# Designing a nanobody against a RinA-family phage regulator

The target is a phage transcriptional regulator of the RinA family from Streptococcus, possibly a single domain of it.

Target sequence: MLSKANIVLLDSILSNYRHIPGRIARRKLEIETEHAPTDINRQVTKTNQINRRTEWLVTQFSSDIRIKSLENQQKAVENTLGTLDDDLKDLFYLHWVRGLSEDEIADLQGISKKNLNKKIVRILEIFAFEMGITS

Starting nanobody, numbered sequentially rather than by an antibody scheme: QVQLQESGGGLVQAGGSLRLSCAASGSTSDIIDIGWYRQAPGKQRELVAHSVDEDWSIYADSVKGRFTISRDNAKNTVYLQMNSLKPEDTAVYYCNAFTYSPDEGPRNYWGQGTQVTVSS

The two are predicted to dock like this:
């Protein structure tokens, strides 16, 4: 059983998952500008310095804790979607992406609100597993 | 910004068929999904069918198996094939585009609506 804190966290990630690529790009730009060379002329004029900067940036991106966290979130959402059957995949989109009310979704799918809530919890349990979160 | 032009509504007898069209123009690359809502008199507007991806469409349970949404990406047009029509399908059908851009965030764009009337 998921804790209330974990449910809030997972719900927030799913609601914002389509923004993850932009957040990764923004973080990469922050790393590039925060660590800009102090002597640009020296670094730009030498091919070996350009290659070392590129290698260093790749190392910074791959080791950055925020980029790793965002990439893990993105992969977990993708894996969750790949696990869902059609009805749960539709529910995921309607609930977290389009933000329809639970009443609207229950009416649309011809199910009770209680059964809808069970399906929402099921998706969150699958996503928690993909995120490596234990209950 | 997206503009939506609807066509294809009308009067049809129960058991009959209609095909609705919605042509999208403007910032069509921002469209996340496009499809159809409907609103019967005295009722709230409800989702009917939306195309999220070429291989992913969402249908209201009441229309599954009878309605089919399809796309012509070359024309930026979405079609709703409505078969085995019932009197309860009578409503104004609205084309809807759900979009996202970094500058504007999420947006909904609506067509003018087209009346579908199914007589018994």
């Amino acid at each position: 059983m998921l804790s209330k804190a974990n449910i809030v966290l997972l719900d927030s990630i799913l609601s914002n998952y389509r923004h993850i690529p932009g957040r990764i790009a923004r973080r990469k730009l922050e790393i590039e500008t925060e660590h800009a060379p102090t002597d640009i002329n020296r670094q730009v004029t030498k091919t070996n310095q350009i290659n070392r900067r590129t290698e260093w940036l790749v190392t910074q991106f791959s080791s950055d804790i925020r980029i790793k966290s965002l990439e893990n979130q993105q992969k977990a959402v993708e894996n969750t979607l790949g696990t869902l059957d059609d009805d749960l995949k539709d529910l995921f989109y309607l609930h977290w992406v389009r933000g329809l009310s639970e009443d609207e979704i229950a009416d649309l799918q011809g199910i009770s609100k209680k059964n809808l809530n069970k399906k929402i919890v099921r998706i969150l349990e699958i996503f928690a597993f993909e995120m490596g979160i234990t209950s | 910004q997206v503009q939506l032009q609807e066509s294809g509504g009308g009067l049809v007898q129960a058991g009959g068929s209609l095909r609705l069209s919605c042509a999208a123009s403007g910032s069509t690359s921002d469209i996340i999904d496009i499809g159809w809502y409907r609103q019967a008199p005295g009722k709230q507007r409800e989702l009917v069918a939306h195309s999220v991806d070429e291989d992913w469409s969402i249908y209201a349970d009441s229309v599954k198996g009878r309605f089919t949404i399809s796309r012509d990406n070359a024309k930026n047009t979405v079609y709703l094939q409505m078969n085995s029509l019932k009197p309860e399908d009578t409503a104004v059908y609205y084309c809807n585009a759900f979009t996202y851009s970094p500058d504007e965030g999420p947006r909904n764009y609506w067509g003018q609506g087209t009346q579908v009337t199914v007589s018994s």

All structures and binding outcomes here are computational predictions, and none has been measured.

## Design 1: F98K

Is F98K predicted to harm or help the complex with the target?

It is predicted to do a great deal of harm. The binder's F98, in CDR3, lies against the target's V97 and R98, and with lysine in its place the complex has no reliable modelled arrangement. Lysine gives up a broad nonpolar ring and brings a positive charge near the target's arginine, either of which could explain the loss. The starting design stays.

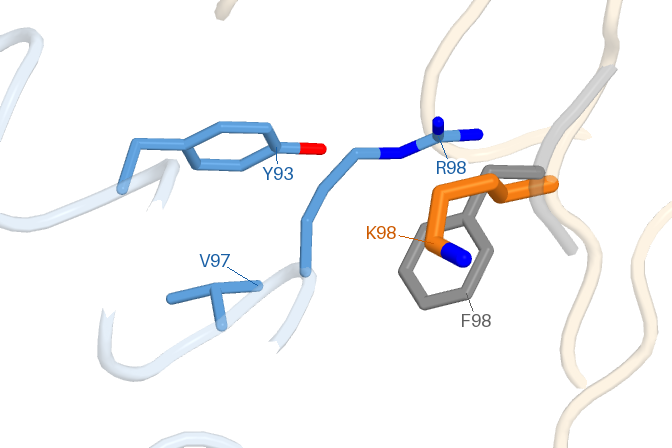
F98K is laid onto the earlier design's pose beside target Y93, V97 and R98, with the old side chain gray, the new one orange and the target's residues blue. These views use one predicted model apiece and draw its polar contacts as dashes; a bond that most other predictions lack is treated as absent in the text.

## Design 2: I58N

Would ordering I58N be expected to give me a better binder than I have now?

No, a far worse one is predicted. The binder's I58, in CDR2, nestles against D90, Y93 and L94 on a target helix, while the asparagine variant cannot be placed with confidence. A polar amide is probably a poor substitute for hydrocarbon next to a tyrosine ring and a leucine. The mutation is dropped.

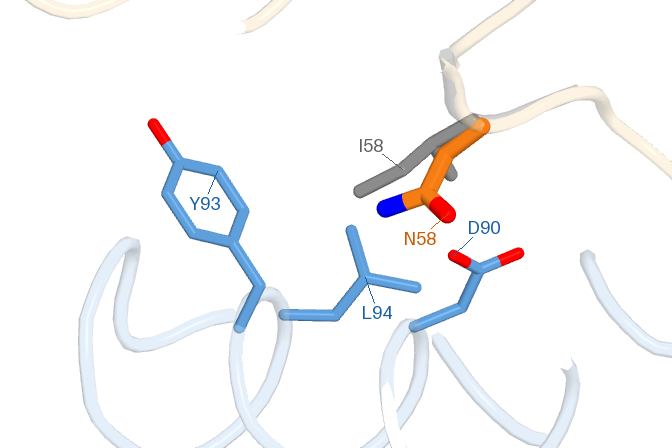
I58N is overlaid on the earlier pose with target D90, Y93 and L94.

## Design 3: W56K

Would the W56K variant be predicted to bind less well than the best design so far?

Yes, less well in the prediction. The binder's W56, in CDR2, rests on the target's K89 and Y93 and hydrogen-bonds to its D90. With lysine, no dependable binding mode emerges. Lysine could in principle pair with D90, but it lacks the flat indole surface and would sit near the like charge of K89. Tryptophan stays.

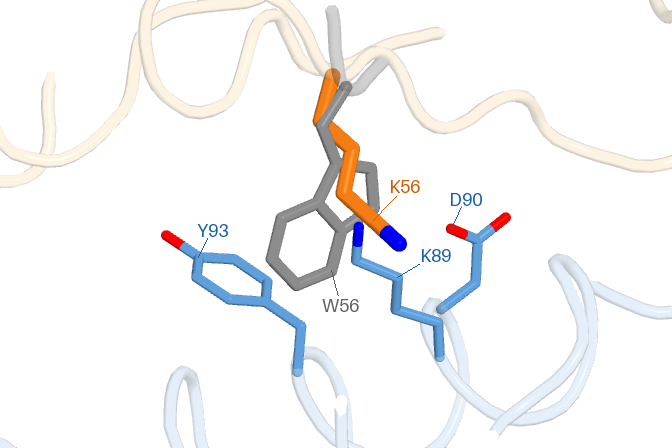
W56K is superimposed on the earlier pose near target K89, D90 and Y93.

## Design 4: W56Y

Is W56Y harmful or helpful to the modelled complex?

It is very harmful in the model. Tyrosine, like tryptophan, is aromatic and can donate a hydrogen bond, yet the position of this variant on the target is uncertain. Since lysine also falls short, the site seems to need the particular shape of the indole, which covers the target's K89 and Y93 while reaching D90. The starting design remains the best so far.

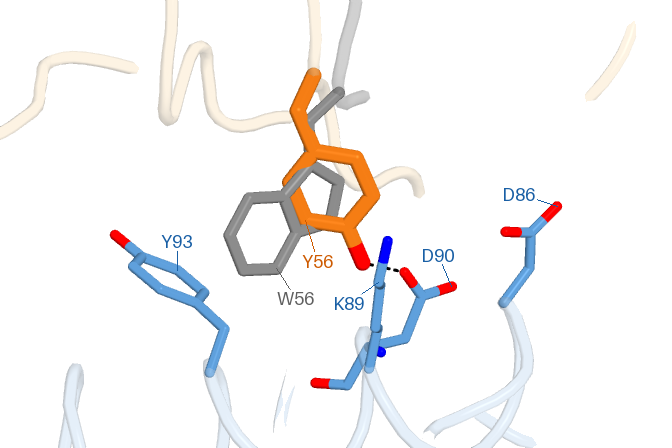
W56Y is shown with target D86, K89, D90 and Y93.

## Design 5: V52I

If I ordered V52I, should I expect a better binder than I have now?

Yes, a better binder is predicted. The binder's V52, in CDR2, sits against the target's Y93, and isoleucine keeps that same partner. It is branched and nonpolar like valine but one carbon larger, so it may fill the space beside the ring more snugly. V52I is carried forward into the designs that follow.

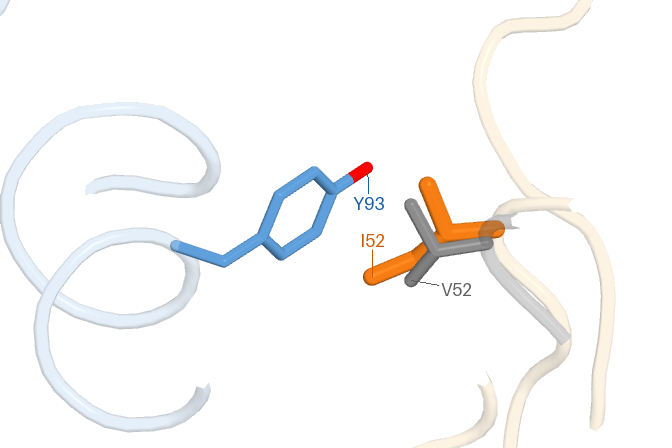
V52I is shown next to target Y93.

## Design 6: D33G

Would the D33G variant bind less well than the best design so far, according to the prediction?

Yes, weaker binding is predicted. The binder's D33, in CDR1, lies against the target's Y93, hydrogen-bonds to it and forms a salt bridge with the target's R98. Glycine only grazes Y93 and makes neither polar interaction. The neighbouring binder residue I32 also loses its contact with Y93, so the effect appears to spread along the loop. Aspartate is kept.

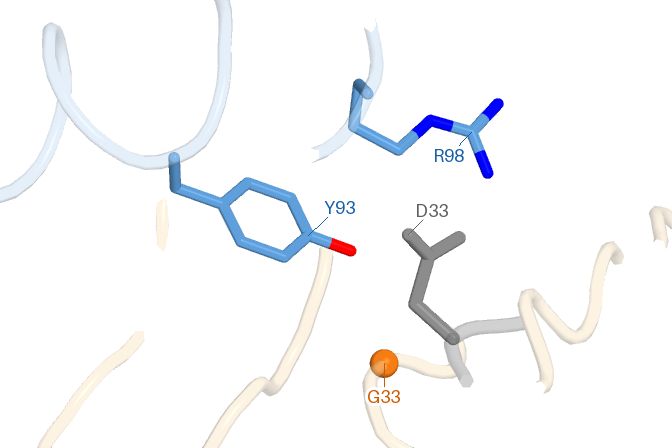
D33G is shown with target Y93 and R98.

## Design 7: D33L

Does D33L harm or help the predicted complex?

It harms the predicted complex severely, leaving no trustworthy placement of the binder. Leucine is branched at the same carbon as aspartate, but it can neither hydrogen-bond to the target's Y93 nor pair with its R98. As with glycine, the missing carboxylate is a likely cause, and nonpolar bulk does not appear to compensate. The mutation is discarded.

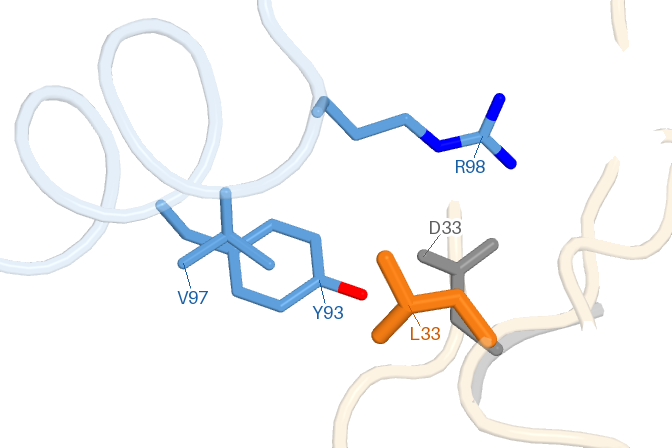
D33L is laid onto the earlier pose beside target Y93, V97 and R98.

## Design 8: I52Y

Would ordering I52Y give me a better predicted binder than I have now?

No, the predicted binder is much worse. The binder's I52 leans on the target's Y93, whereas the tyrosine variant finds no convincing fit. The space that takes valine and favors isoleucine may be too tight for a rigid ring with a polar tip. Isoleucine stays.

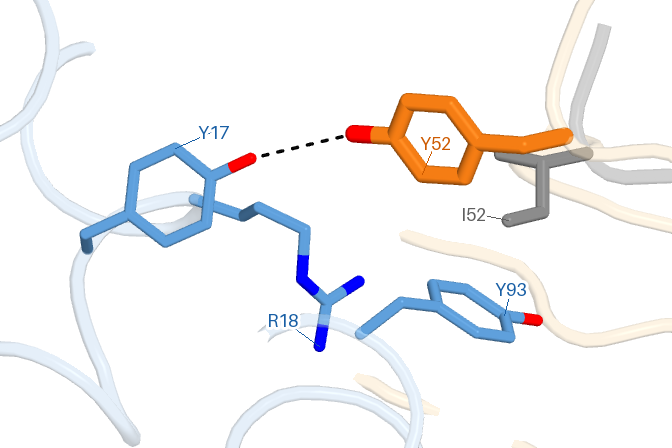
I52Y is shown with target Y17, R18 and Y93.

## Design 9: D33E

Is the D33E variant expected to bind less well than the best design so far?

Yes, it is expected to bind far less well, and its orientation on the target is unresolved. Glutamate keeps the negative charge but carries it one carbon farther out. Together with glycine and leucine, this suggests that the binder needs both a carboxylate and aspartate's short reach to engage the target's Y93 and R98 at once. D33 is retained.

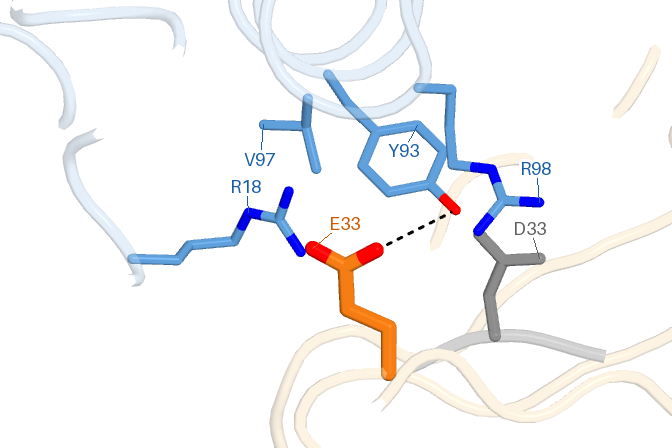
D33E is shown with target R18, Y93, V97 and R98.

## Design 10: W56Y with V52I in place

Is W56Y predicted to be harmful or helpful now that the binder carries V52I?

It is again predicted to be very harmful. Tryptophan's contacts with the target's K89, D90 and Y93 give way to a complex that cannot be modelled confidently. Isoleucine elsewhere in CDR2 does not rescue the smaller ring, which supports the inference that the indole itself matters. The V52I design remains the best so far.

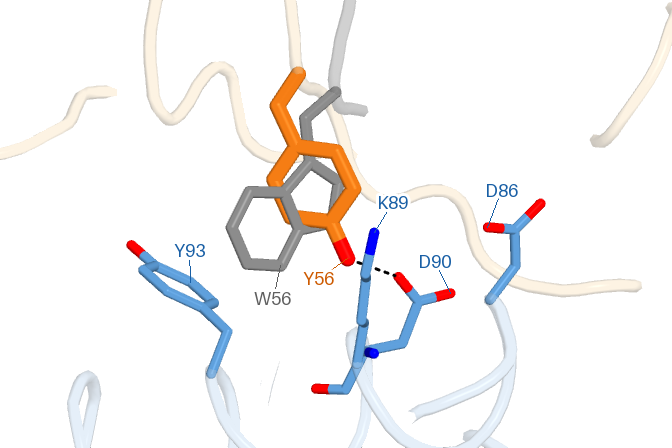
W56Y in the V52I design is shown with target D86, K89, D90 and Y93.

## Design 11: D33W

Would an order for D33W be expected to get me a better binder?

No, it is predicted to be far worse, with no well-defined way of sitting on the target. Tryptophan cannot replace aspartate's salt bridge to the target's R98, and its bulk may crowd the target's Y93. Glycine, leucine, glutamate and tryptophan all lack a short acidic side chain, which is the simplest explanation for their shared decline. Aspartate stays.

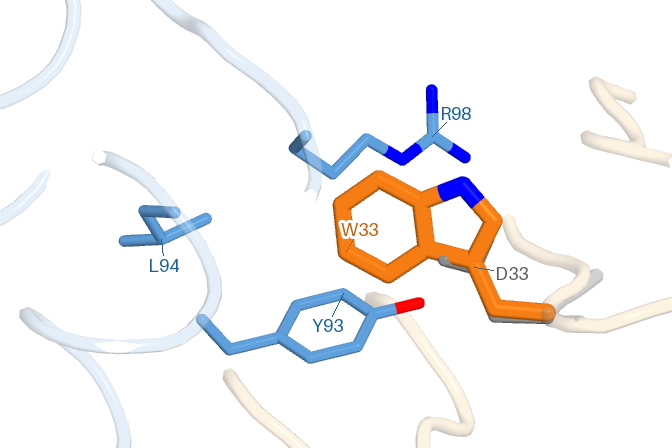
D33W is overlaid on the earlier pose with target Y93, L94 and R98.

## Design 12: I52R

Would the I52R variant be modelled as binding less well than the best design so far?

Yes, much less well in the model. Isoleucine's compact contact with the target's Y93 is exchanged for a long, charged side chain, and no reliable arrangement results. With tyrosine also faring badly, binder position 52 seems to suit a modest aliphatic group and reject larger, more polar ones. I52 is kept.

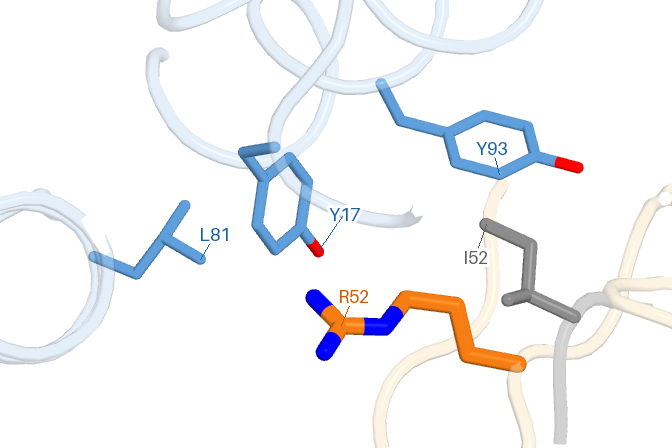
I52R is shown with target Y17, L81 and Y93.

## Design 13: I32L

Is I32L harmful or helpful to the computed complex?

It is computed to be helpful. In the best design so far, the binder's I32, in CDR1, touches the target's R18 and Y93, while leucine keeps only the R18 contact. The contacts alone do not explain the gain, though moving the branch point away from the backbone might let the loop settle more comfortably. I32L is carried forward with V52I.

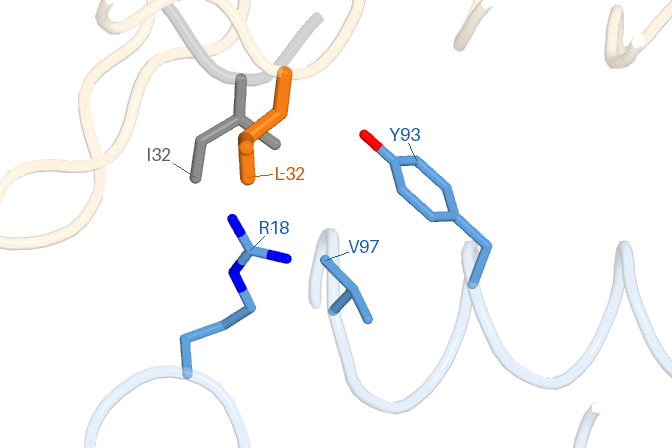
I32L is shown with target R18, Y93 and V97.

## Design 14: P106D

Would ordering P106D give me a better binder, going by the prediction?

Yes, the prediction is for a better binder. The binder's P106, in CDR3, has no consistent contact with the target, whereas aspartate forms a salt bridge with the target's R18. That added charge pair probably accounts for the gain, although removing proline may also free the loop to adjust. P106D joins I32L and V52I.

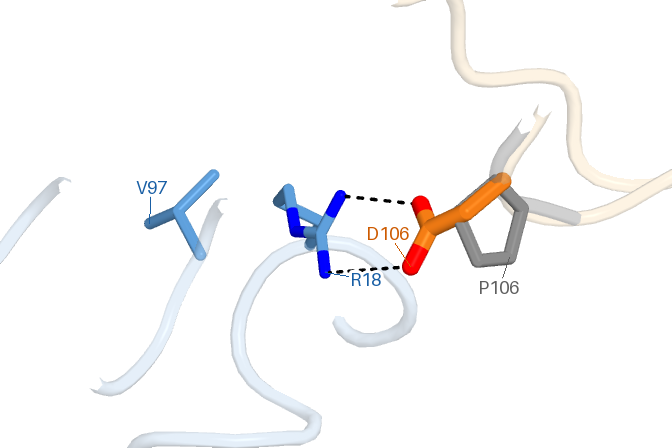
P106D is shown with target R18 and V97.

## Design 15: P102E

Would the P102E variant be predicted to bind less well than the best design so far?

No, it is predicted to bind about as well. The binder's P102, also in CDR3, makes no lasting contact, and glutamate only brushes the target's H19, G22 and R26. Despite the nearby arginine, no salt bridge appears, so the charge probably sits too far out at the edge to contribute. The mutation is not kept.

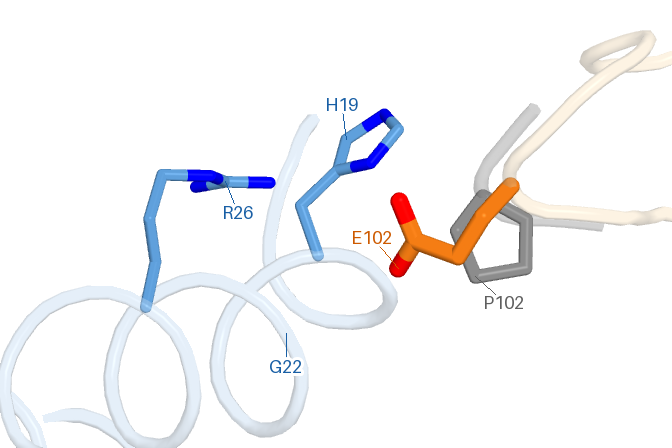
P102E is shown with target H19, G22 and R26.

## What this target wants from a binder

The best design overall is I32L/V52I/P106D. It is predicted to bind far better than the starting nanobody, though confidence in its modelled interface is only moderate.

Final sequence: QVQLQESGGGLVQAGGSLRLSCAASGSTSDILDIGWYRQAPGKQRELVAHSIDEDWSIYADSVKGRFTISRDNAKNTVYLQMNSLKPEDTAVYYCNAFTYSPDEGDRNYWGQGTQVTVSS

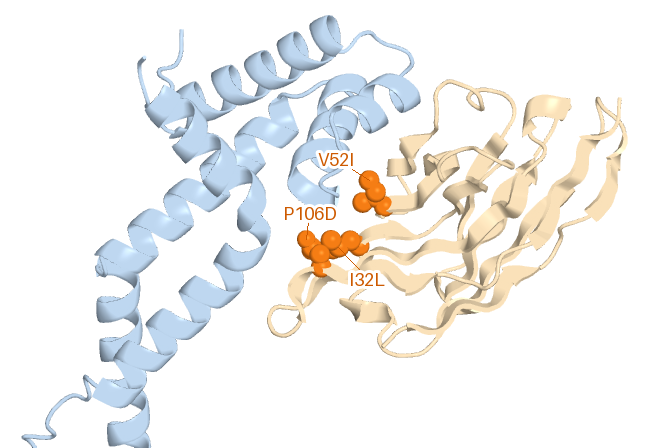
The final complex is shown with the target pale blue, the binder pale orange and the side chains of I32L/V52I/P106D as orange spheres.

The predictions favor a close fit around the target helix bearing Y93. On the binder, that means tryptophan at 56, isoleucine at 52 and 58, and phenylalanine at 98 against the target's V97 and R98. They also favor aspartate at 33 to engage the target's Y93 and R98 together, and leucine at 32 with aspartate at 106 beside the target's R18.

In the final model, the binder's Y37, H50, N96 and N108 also hydrogen-bond to the target's R98. Binder Y100 meets the target's R18 and H19, while framework residues L47, A60 and D61 contact the target around L108 and Q109. These binder positions were not varied, so their preferences are untested.

The predictions argue against lysine at binder position 56 or 98, asparagine at 58, and large polar side chains at 52. Even seemingly conservative swaps such as D33E and W56Y are strongly disfavored. An added acid is favored where it reaches a basic partner, as at 106, and makes little predicted difference where it only skims the surface, as at 102.